The target is a GIY-YIG domain-containing protein from a viral metagenome, possibly shown here as a single domain. Its site is a mostly helical surface flanked by loops, and the binder is a 72-residue minibinder. Nothing here is measured in a lab: both the structures and the effects of substitutions are computed.

Target sequence: MVCSKCKQPGHNVTSCNMVSPMTEPTYVPPEKKENTYYCYFLGQHNNWNGQTYNGYTTNLKRRLRQHNGEIKGGAWATTAKDNGSWSFIAVLTSSSWQSISRAMACEWNCRYPTRKKPRPKIYAGSEGRINSLSEIFTHIKDDVRLYIHPEFYDQSVNLNLPSHVTLCTNLDELSNK

Starting binder: QRWRRLSEEEQAAVFRDVMEAYQADDPLEIQFDMFSYMYRKMFGLGDEPDPELDAELRAQLKRGVEEWPLIQ

Predicted starting complex, target first:
Amino acid sequence: MVCSKCKQPGHNVTSCNMVSPMTEPTYVPPEKKENTYYCYFLGQHNNWNGQTYNGYTTNLKRRLRQHNGEIKGGAWATTAKDNGSWSFIAVLTSSSWQSISRAMACEWNCRYPTRKKPRPKIYAGSEGRINSLSEIFTHIKDDVRLYIHPEFYDQSVNLNLPSHVTLCTNLDELSNK
Amino acid sequence: QRWRRLSEEEQAAVFRDVMEAYQADDPLEIQFDMFSYMYRKMFGLGDEPDPELDAELRAQLKRGVEEWPLIQ
């Protein structure tokens, strides 16, 4: 007996809940040049030593609301945990980022500051993620504006940032636009 | 919305964009890890091991590197 689910012979249709397990690969077209792309880090303002997250977006305000469960579309890792406490701890942007591919490459380097798995435990937590920026910027050559959450300002002055990285204030103004 | 597999030209453009961001002085294994991550996210693929996909992506990366001018 072969099930219409088609994965295996030997089971009946009543146990088949088959949607094609492989979706066809699809190219996502680059967004038009008029978008601003951001790479960001999240920490939990009720527990800075807790879990962190990093991602990319074209809309910081909407993305934060999604992560905090205020609107649909949040990431599984952030919405499946204690949500409602996520805050941006750092945001990166560059006027040279004219495609989503550049932001995605930046996101990968942020996820793996040593460019190896796993991310070292010294980079865990919000303070660790901020400390990792020094190593991240040894790999990212774009002219980047870096915005740091006020809680980490004293720490950020000790970062070893190369000259193509500009440390900026007013993360809250950026993330509310 | 789902997107079809990239054409050879689209793959080359993605590869070129990535390589311009990082100047192609990295070891190929580092380049492969980043390219594979980006490819999987572009196509909505998971992180599960897939040796056949990995072999294909390594071949694409190798061909893209060979088509660029020699690195001085």
């Amino acid at each position: 007996m072969v099930c219409s689910k088609c994965k295996q012979p030997g089971h009946n249709v009543t146990s088949c809940n088959m949607v094609s397990p492989m979706t066809e690969p699809t190219y996502v077209p680059p967004e038009k040049k008029e978008n601003t792309y951001y790479c960001y880090f999240l920490g939990q303002h009720n527990n800075w030593n807790g879990q962190t997250y990093n991602g990319y977006t074209t809309n910081l305000k909407r993305r934060l609301r999604q992560h905090n469960g205020e609107i649909k579309g949040g990431a599984w890792a952030t919405t499946a945990k204690d949500n409602g406490s996520w805050s941006f701890i750092a945001v990166l942007t560059s006027s040279s980022w004219q495609s989503i591919s550049r932001a995605m490459a930046c996101e990968w380097n942020c996820r793996y500051p040593t460019r190896k798995k796993p991310r070292p435990k010294i980079y865990a937590g919000s303070e660790g993620r901020i400390n990792s920026l020094s190593e991240i910027f040894t790999h990212i050559k774009d002219d980047v504006r870096l915005y740091i959450h006020p809680e980490f300002y004293d720490q950020s002055v000790n970062l070893n940032l190369p000259s193509h990285v500009t440390l900026c204030t007013n993360l809250d103004e950026l993330s509310n636009k | 919305q789902r997107w079809r597999r990239l054409s050879e030209e689209e793959q080359a453009a993605v590869f070129r964009d990535v390589m311009e961001a990082y100047q192609a002085d990295d070891p190929l294994e580092i380049q492969f890890d980043m390219f594979s991550y980006m490819y999987r996210k572009m196509f909505g693929l998971g992180d599960e091991p897939d040796p056949e996909l990995d072999a294909e992506l390594r071949a694409q990366l190798k061909r893209g590197v060979e088509e660029w001018p020699l690195i001085q």

Each round alters the current lead, which at first is the starting binder. All substitutions are in the binder.

What happens in round 1, with p.Asp26Leu in a loop and p.Lys41Arg in helix 2?

Prediction: Affinity falls, and no reliable pose emerges. In the starting design, Asp26 forms a salt bridge with target Arg115, while Lys41 lies against target Met104 and pairs with Glu107. Leucine gives up the charge and arginine enlarges the charged tip, so either could be responsible.

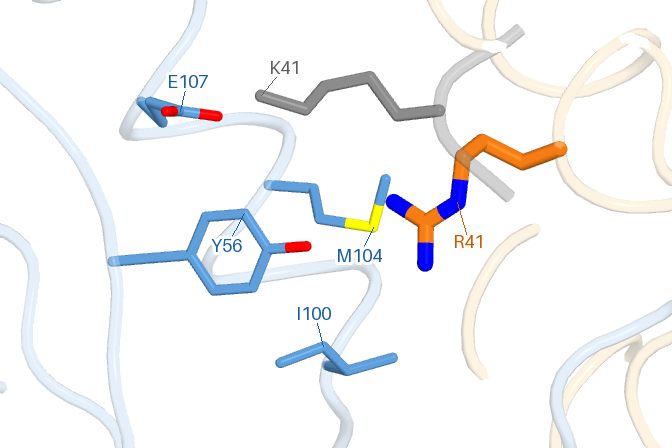
Binder p.Lys41Arg near target Met104 and Glu107, with the old side chain gray, the new one orange and target residues blue. Each close-up shows one of several predicted models, with close polar atoms joined by dashes; some don't hold up in repeat predictions, and the text doesn't count them.

How does round 2 fare, pairing p.Arg2Lys near the N-terminus with p.Tyr37Thr in helix 2?

Prediction: The variant is predicted to bind worse and cannot be placed with confidence. Arg2 has no regular partner, but Tyr37 rests on target Glu107 and Trp108 and hydrogen bonds to Glu107. Short, branched threonine probably cannot cover the same surface.

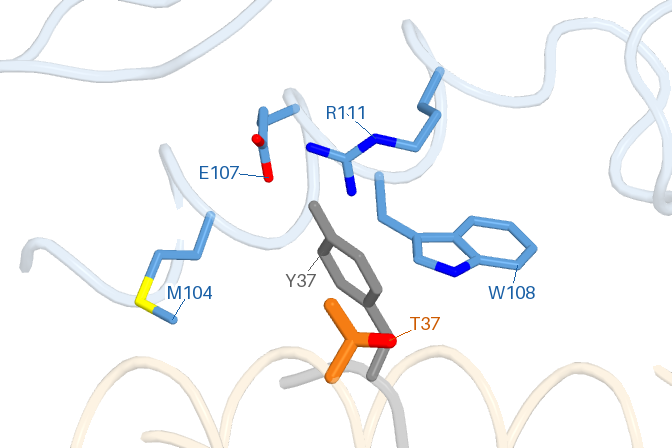
Binder p.Tyr37Thr beside target Glu107, Trp108 and Arg111.

What do p.Trp3Thr and p.Arg4Trp do to the N-terminal loop's design in round 3?

Prediction: The pair is computed to be unfavorable, leaving the pose uncertain. Neither original residue touches the target consistently, so the contacts do not explain this.

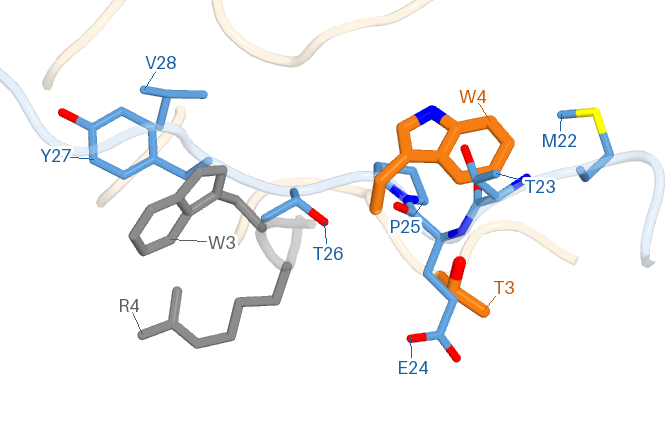
Binder p.Trp3Thr and p.Arg4Trp near target residues Met22 to Val28.

Round 4 combines two loop substitutions, p.Trp3Phe and p.Asp26Asn. What follows?

Prediction: Predicted affinity falls, again without a dependable pose. Asparagine keeps the shape of Asp26 but lacks the charge that pairs with target Arg115. That may matter, although Trp3, which has no stable contact, changes too.

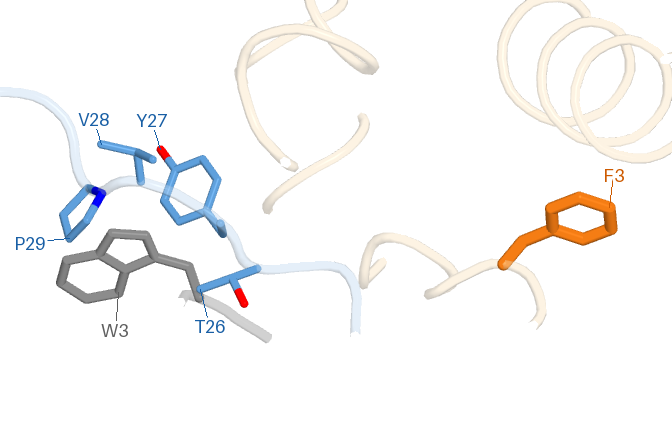
Binder p.Trp3Phe near target Thr26, Tyr27 and Val28.

What is the effect of p.Met38Ile, in helix 2, in round 5?

Prediction: Predicted affinity rises, and this becomes the current lead. Met38 touches target Ser101, Met104 and Ala105, whereas isoleucine keeps Met104 and Ala105 in a shifted pose. A compact, less flexible hydrophobic group seems to suit this patch.

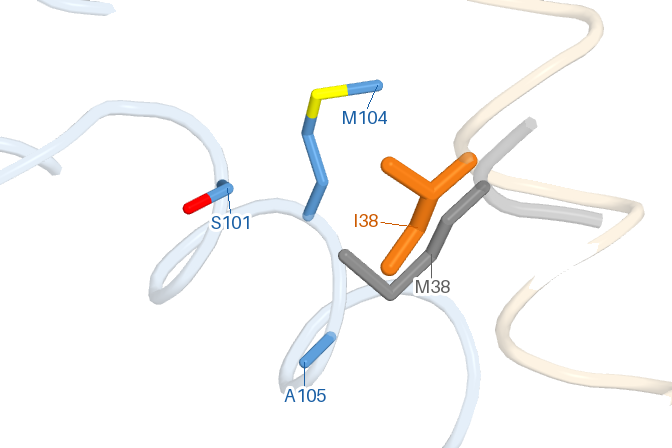
Binder p.Met38Ile facing target Ser101, Met104 and Ala105.

And what of p.Ile38Phe at the same position, in round 6?

Prediction: The design is predicted to bind far worse, with no trustworthy pose. The space against target Met104 and Ala105 accepts methionine or isoleucine but is probably too tight for a rigid ring. Ile38 stays.

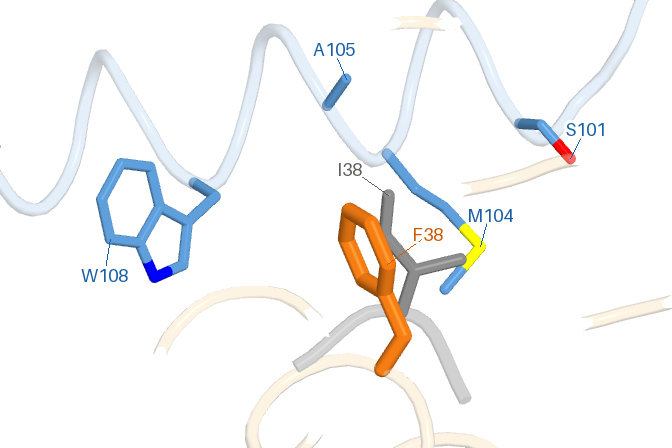
Binder p.Ile38Phe beside target Met104, Ala105 and Trp108.

Where does round 7 go, with p.Asp33Glu in helix 2 and p.Gln60Met in helix 3?

Prediction: The combination is computed to be favorable, and both substitutions are carried forward. Glu33 leans on target Trp108 as aspartate did, while position 60 has no steady contact either way. The pose moves, bringing binder Ala13, Val14 and Asp17 onto target Tyr27 and breaking Asp17's hydrogen bond to target Ser99. Glutamate's longer reach may help, but its share cannot be separated.

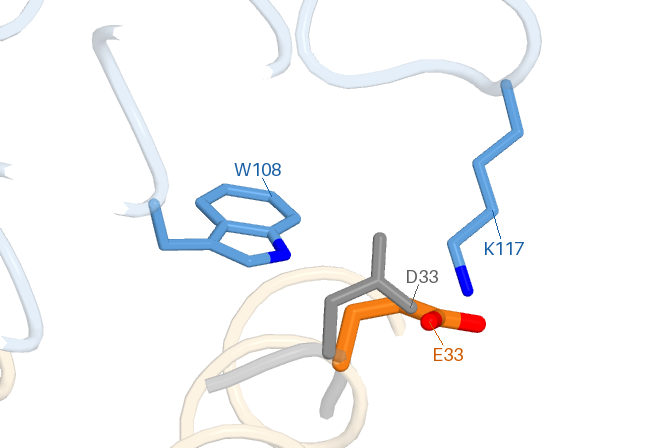
Binder p.Asp33Glu near target Trp108 and Lys117.

Round 8 brings p.Val14Tyr to helix 1 and p.Met34Lys to helix 2. How do they fare?

Prediction: Predicted affinity falls sharply. Tyr14 loses valine's contact with target Tyr27, and binder Ala13 and Asp17 also leave it as the pose shifts. Lys34 still lies on target Trp108, as methionine did, but brings a positive charge close to Arg115. Repulsion plausibly adds to the loss, which new contacts elsewhere do not offset.

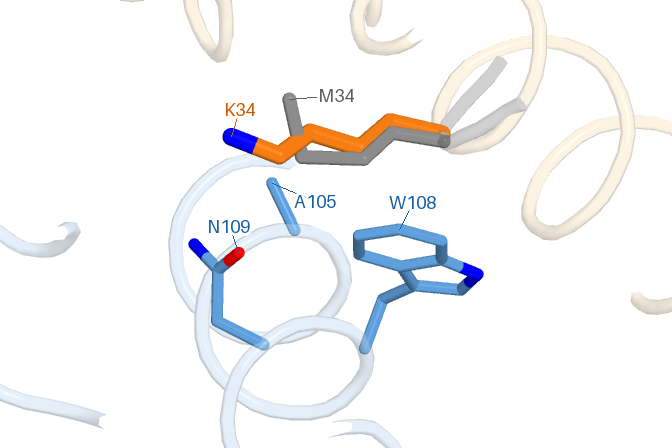
Binder p.Met34Lys beside target Ala105, Trp108 and Asn109.

What does p.Arg4Lys do in the N-terminal loop in round 9?

Prediction: The variant is predicted to bind worse. Lysine keeps arginine's hydrogen bond to the backbone of target Pro25 and also nestles against that residue, so the contacts offer no clear reason.

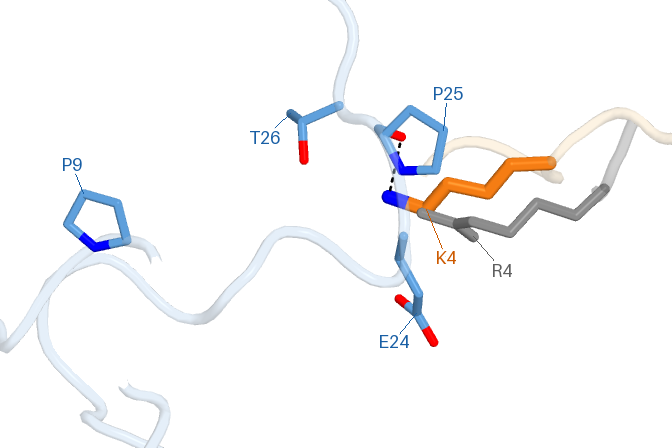
Binder p.Arg4Lys near target Glu24, Pro25 and Thr26.

How do the loop substitutions p.Gln23Thr and p.Asp26His turn out in round 10?

Prediction: Together they are computed to be unfavorable. Gln23 only grazes target Arg102, His139 and Lys141, and threonine has no lasting contact. His26 touches and hydrogen bonds to target Arg115, but the salt bridge is gone. Helix 1 also loses target Tyr27 in the altered pose, so several causes are possible.

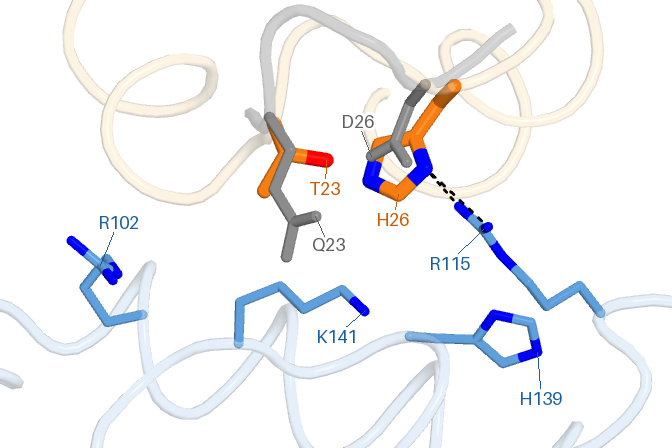
Binder p.Gln23Thr and p.Asp26His with target Arg102, Arg115, His139 and Lys141.

What comes of p.Arg4Leu with p.Asp26Gln in round 11?

Prediction: Predicted affinity falls. Leucine's side chain cannot hydrogen bond to target Pro25, and Gln26 exchanges the salt bridge with target Arg115 for a hydrogen bond. The pose shifts and sheds contacts with target Tyr27, Pro30 and Arg102. Every neutral replacement for Asp26 has fared worse, though always alongside another substitution.

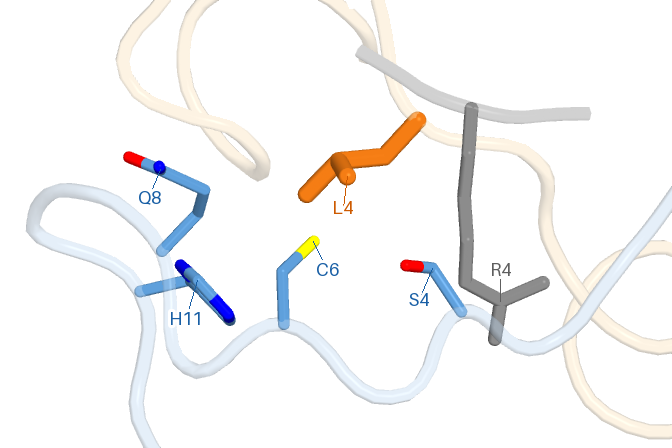
Binder p.Arg4Leu near target Ser4, Cys6, Gln8 and His11.

Round 12 tries p.Arg4Gly alone. What is the result?

Prediction: This design is predicted to bind worse. The hydrogen bond to target Pro25 disappears, and a shift in pose parts binder Asp17 from target Ser101. Since lysine keeps the Pro25 bond and also does worse, that bond alone cannot explain the preference for arginine.

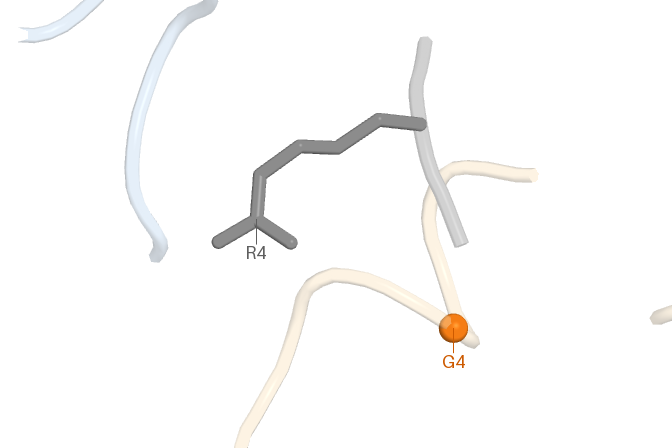
Binder p.Arg4Gly, with no target residue close enough to be drawn.

What happens in round 13, with p.Gln31Asp in a loop and p.Tyr37Phe in helix 2?

Prediction: Predicted affinity rises, and the current lead takes on both. Where glutamine had no regular partner, Asp31 forms a salt bridge with target Lys116. Phe37 gives up tyrosine's hydrogen bonds to target Glu107 and Arg111 but stays against Glu107 and Trp108. Binder Tyr22 gains target Ala105, Trp108 and Arg115, while Asp17 loses contacts and Asp26 loses its salt bridge. The new charge pair and packing may outweigh those losses, but neither substitution can be credited alone.

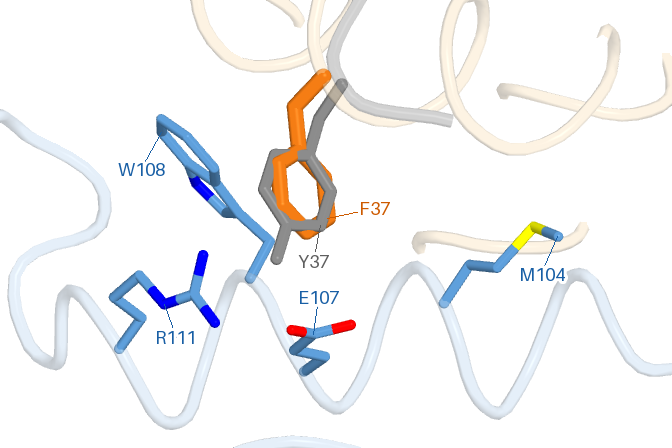
Binder p.Tyr37Phe beside target Glu107, Trp108 and Arg111.

How does helix 2 take p.Phe37Gly and p.Met42Tyr in round 14?

Prediction: They are computed to be strongly unfavorable, and the pose becomes unreliable. Glycine removes the ring covering target Glu107 and Trp108 and tends to destabilize helices. Met42 only brushes target Met104, and a bulkier tyrosine might crowd it.

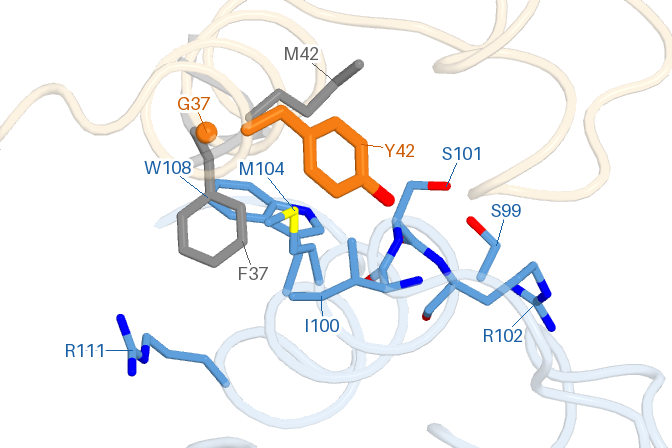
Binder p.Phe37Gly and p.Met42Tyr near target Ser101, Met104, Trp108 and Arg111.

What do p.Phe37Tyr and p.Lys41Met, both in helix 2, bring in round 15?

Prediction: Predicted affinity drops steeply. Tyr37 lies on target Met104 and Trp108 and regains its hydrogen bond to Glu107. Met41 keeps lysine's contact with Met104 but cannot form the salt bridge to Glu107. Earlier leads tolerate Tyr37, making the lost charge the likelier cause, though this is not isolated.

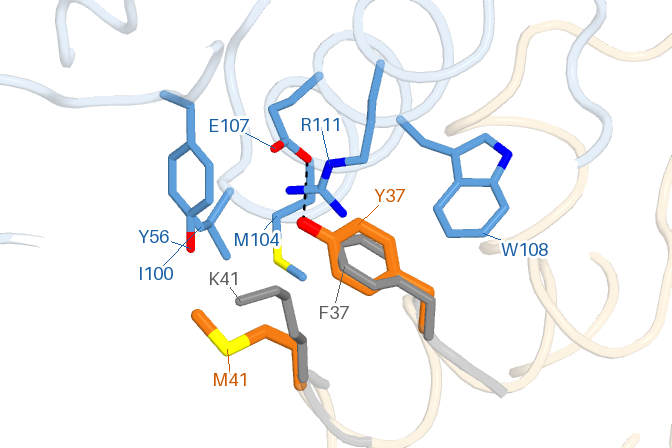
Binder p.Phe37Tyr and p.Lys41Met with target Met104, Glu107 and Trp108.

In round 16, what is the effect of p.Phe37Leu with p.Lys41Thr?

Prediction: The variant is predicted to bind much worse and finds no convincing pose. Leucine offers target Trp108 no aromatic face, and threonine lacks both the reach toward Met104 and the charge for Glu107. Both losses may contribute.

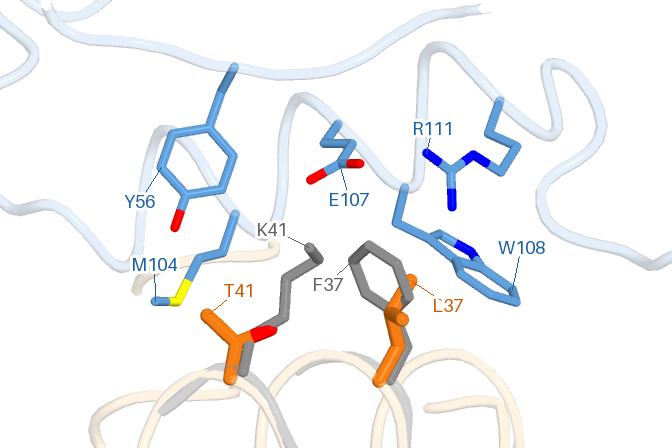
Binder p.Phe37Leu and p.Lys41Thr near target Met104, Glu107 and Trp108.

The best design overall comes from round 13 and carries p.Gln31Asp, p.Asp33Glu, p.Tyr37Phe, p.Met38Ile and p.Gln60Met. It is predicted to bind far better than the start, with a confidently modelled interface.

Final binder: QRWRRLSEEEQAAVFRDVMEAYQADDPLEIDFEMFSFIYRKMFGLGDEPDPELDAELRAMLKRGVEEWPLIQ

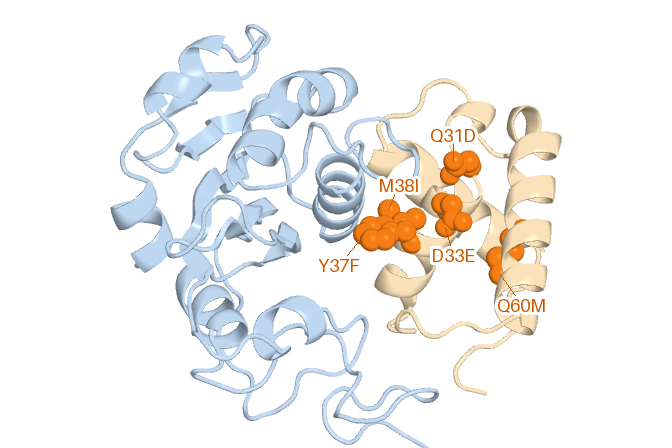
The whole final complex, with the target pale blue, the binder pale orange and side chains that differ from the start as orange spheres.

The predictions favor a binder that covers target Met104, Ala105 and Trp108 with well-fitted hydrophobic groups: compact Ile38, uncharged Met34 and an aromatic ring at 37, joined by Tyr22 from helix 1. Binder Lys41 supplies both a long chain for target Met104 and a positive charge for Glu107.

Around this core, the models favor acidic residues facing the target's basic loops. Binder Glu29 pairs with target Arg115, Asp31 with Lys116, Glu33 with Lys117 and Asp25 with Lys141, while binder Gln23 hydrogen bonds to target Lys141 and Asp142.

The clearest things to avoid, as computed, are a bulky ring at binder position 38 and lysine or glycine in place of Arg4. Evidence from paired substitutions also argues against a nonaromatic residue at 37, replacing Lys41, neutralizing Asp26, or placing a positive charge at 34 beside target Arg115.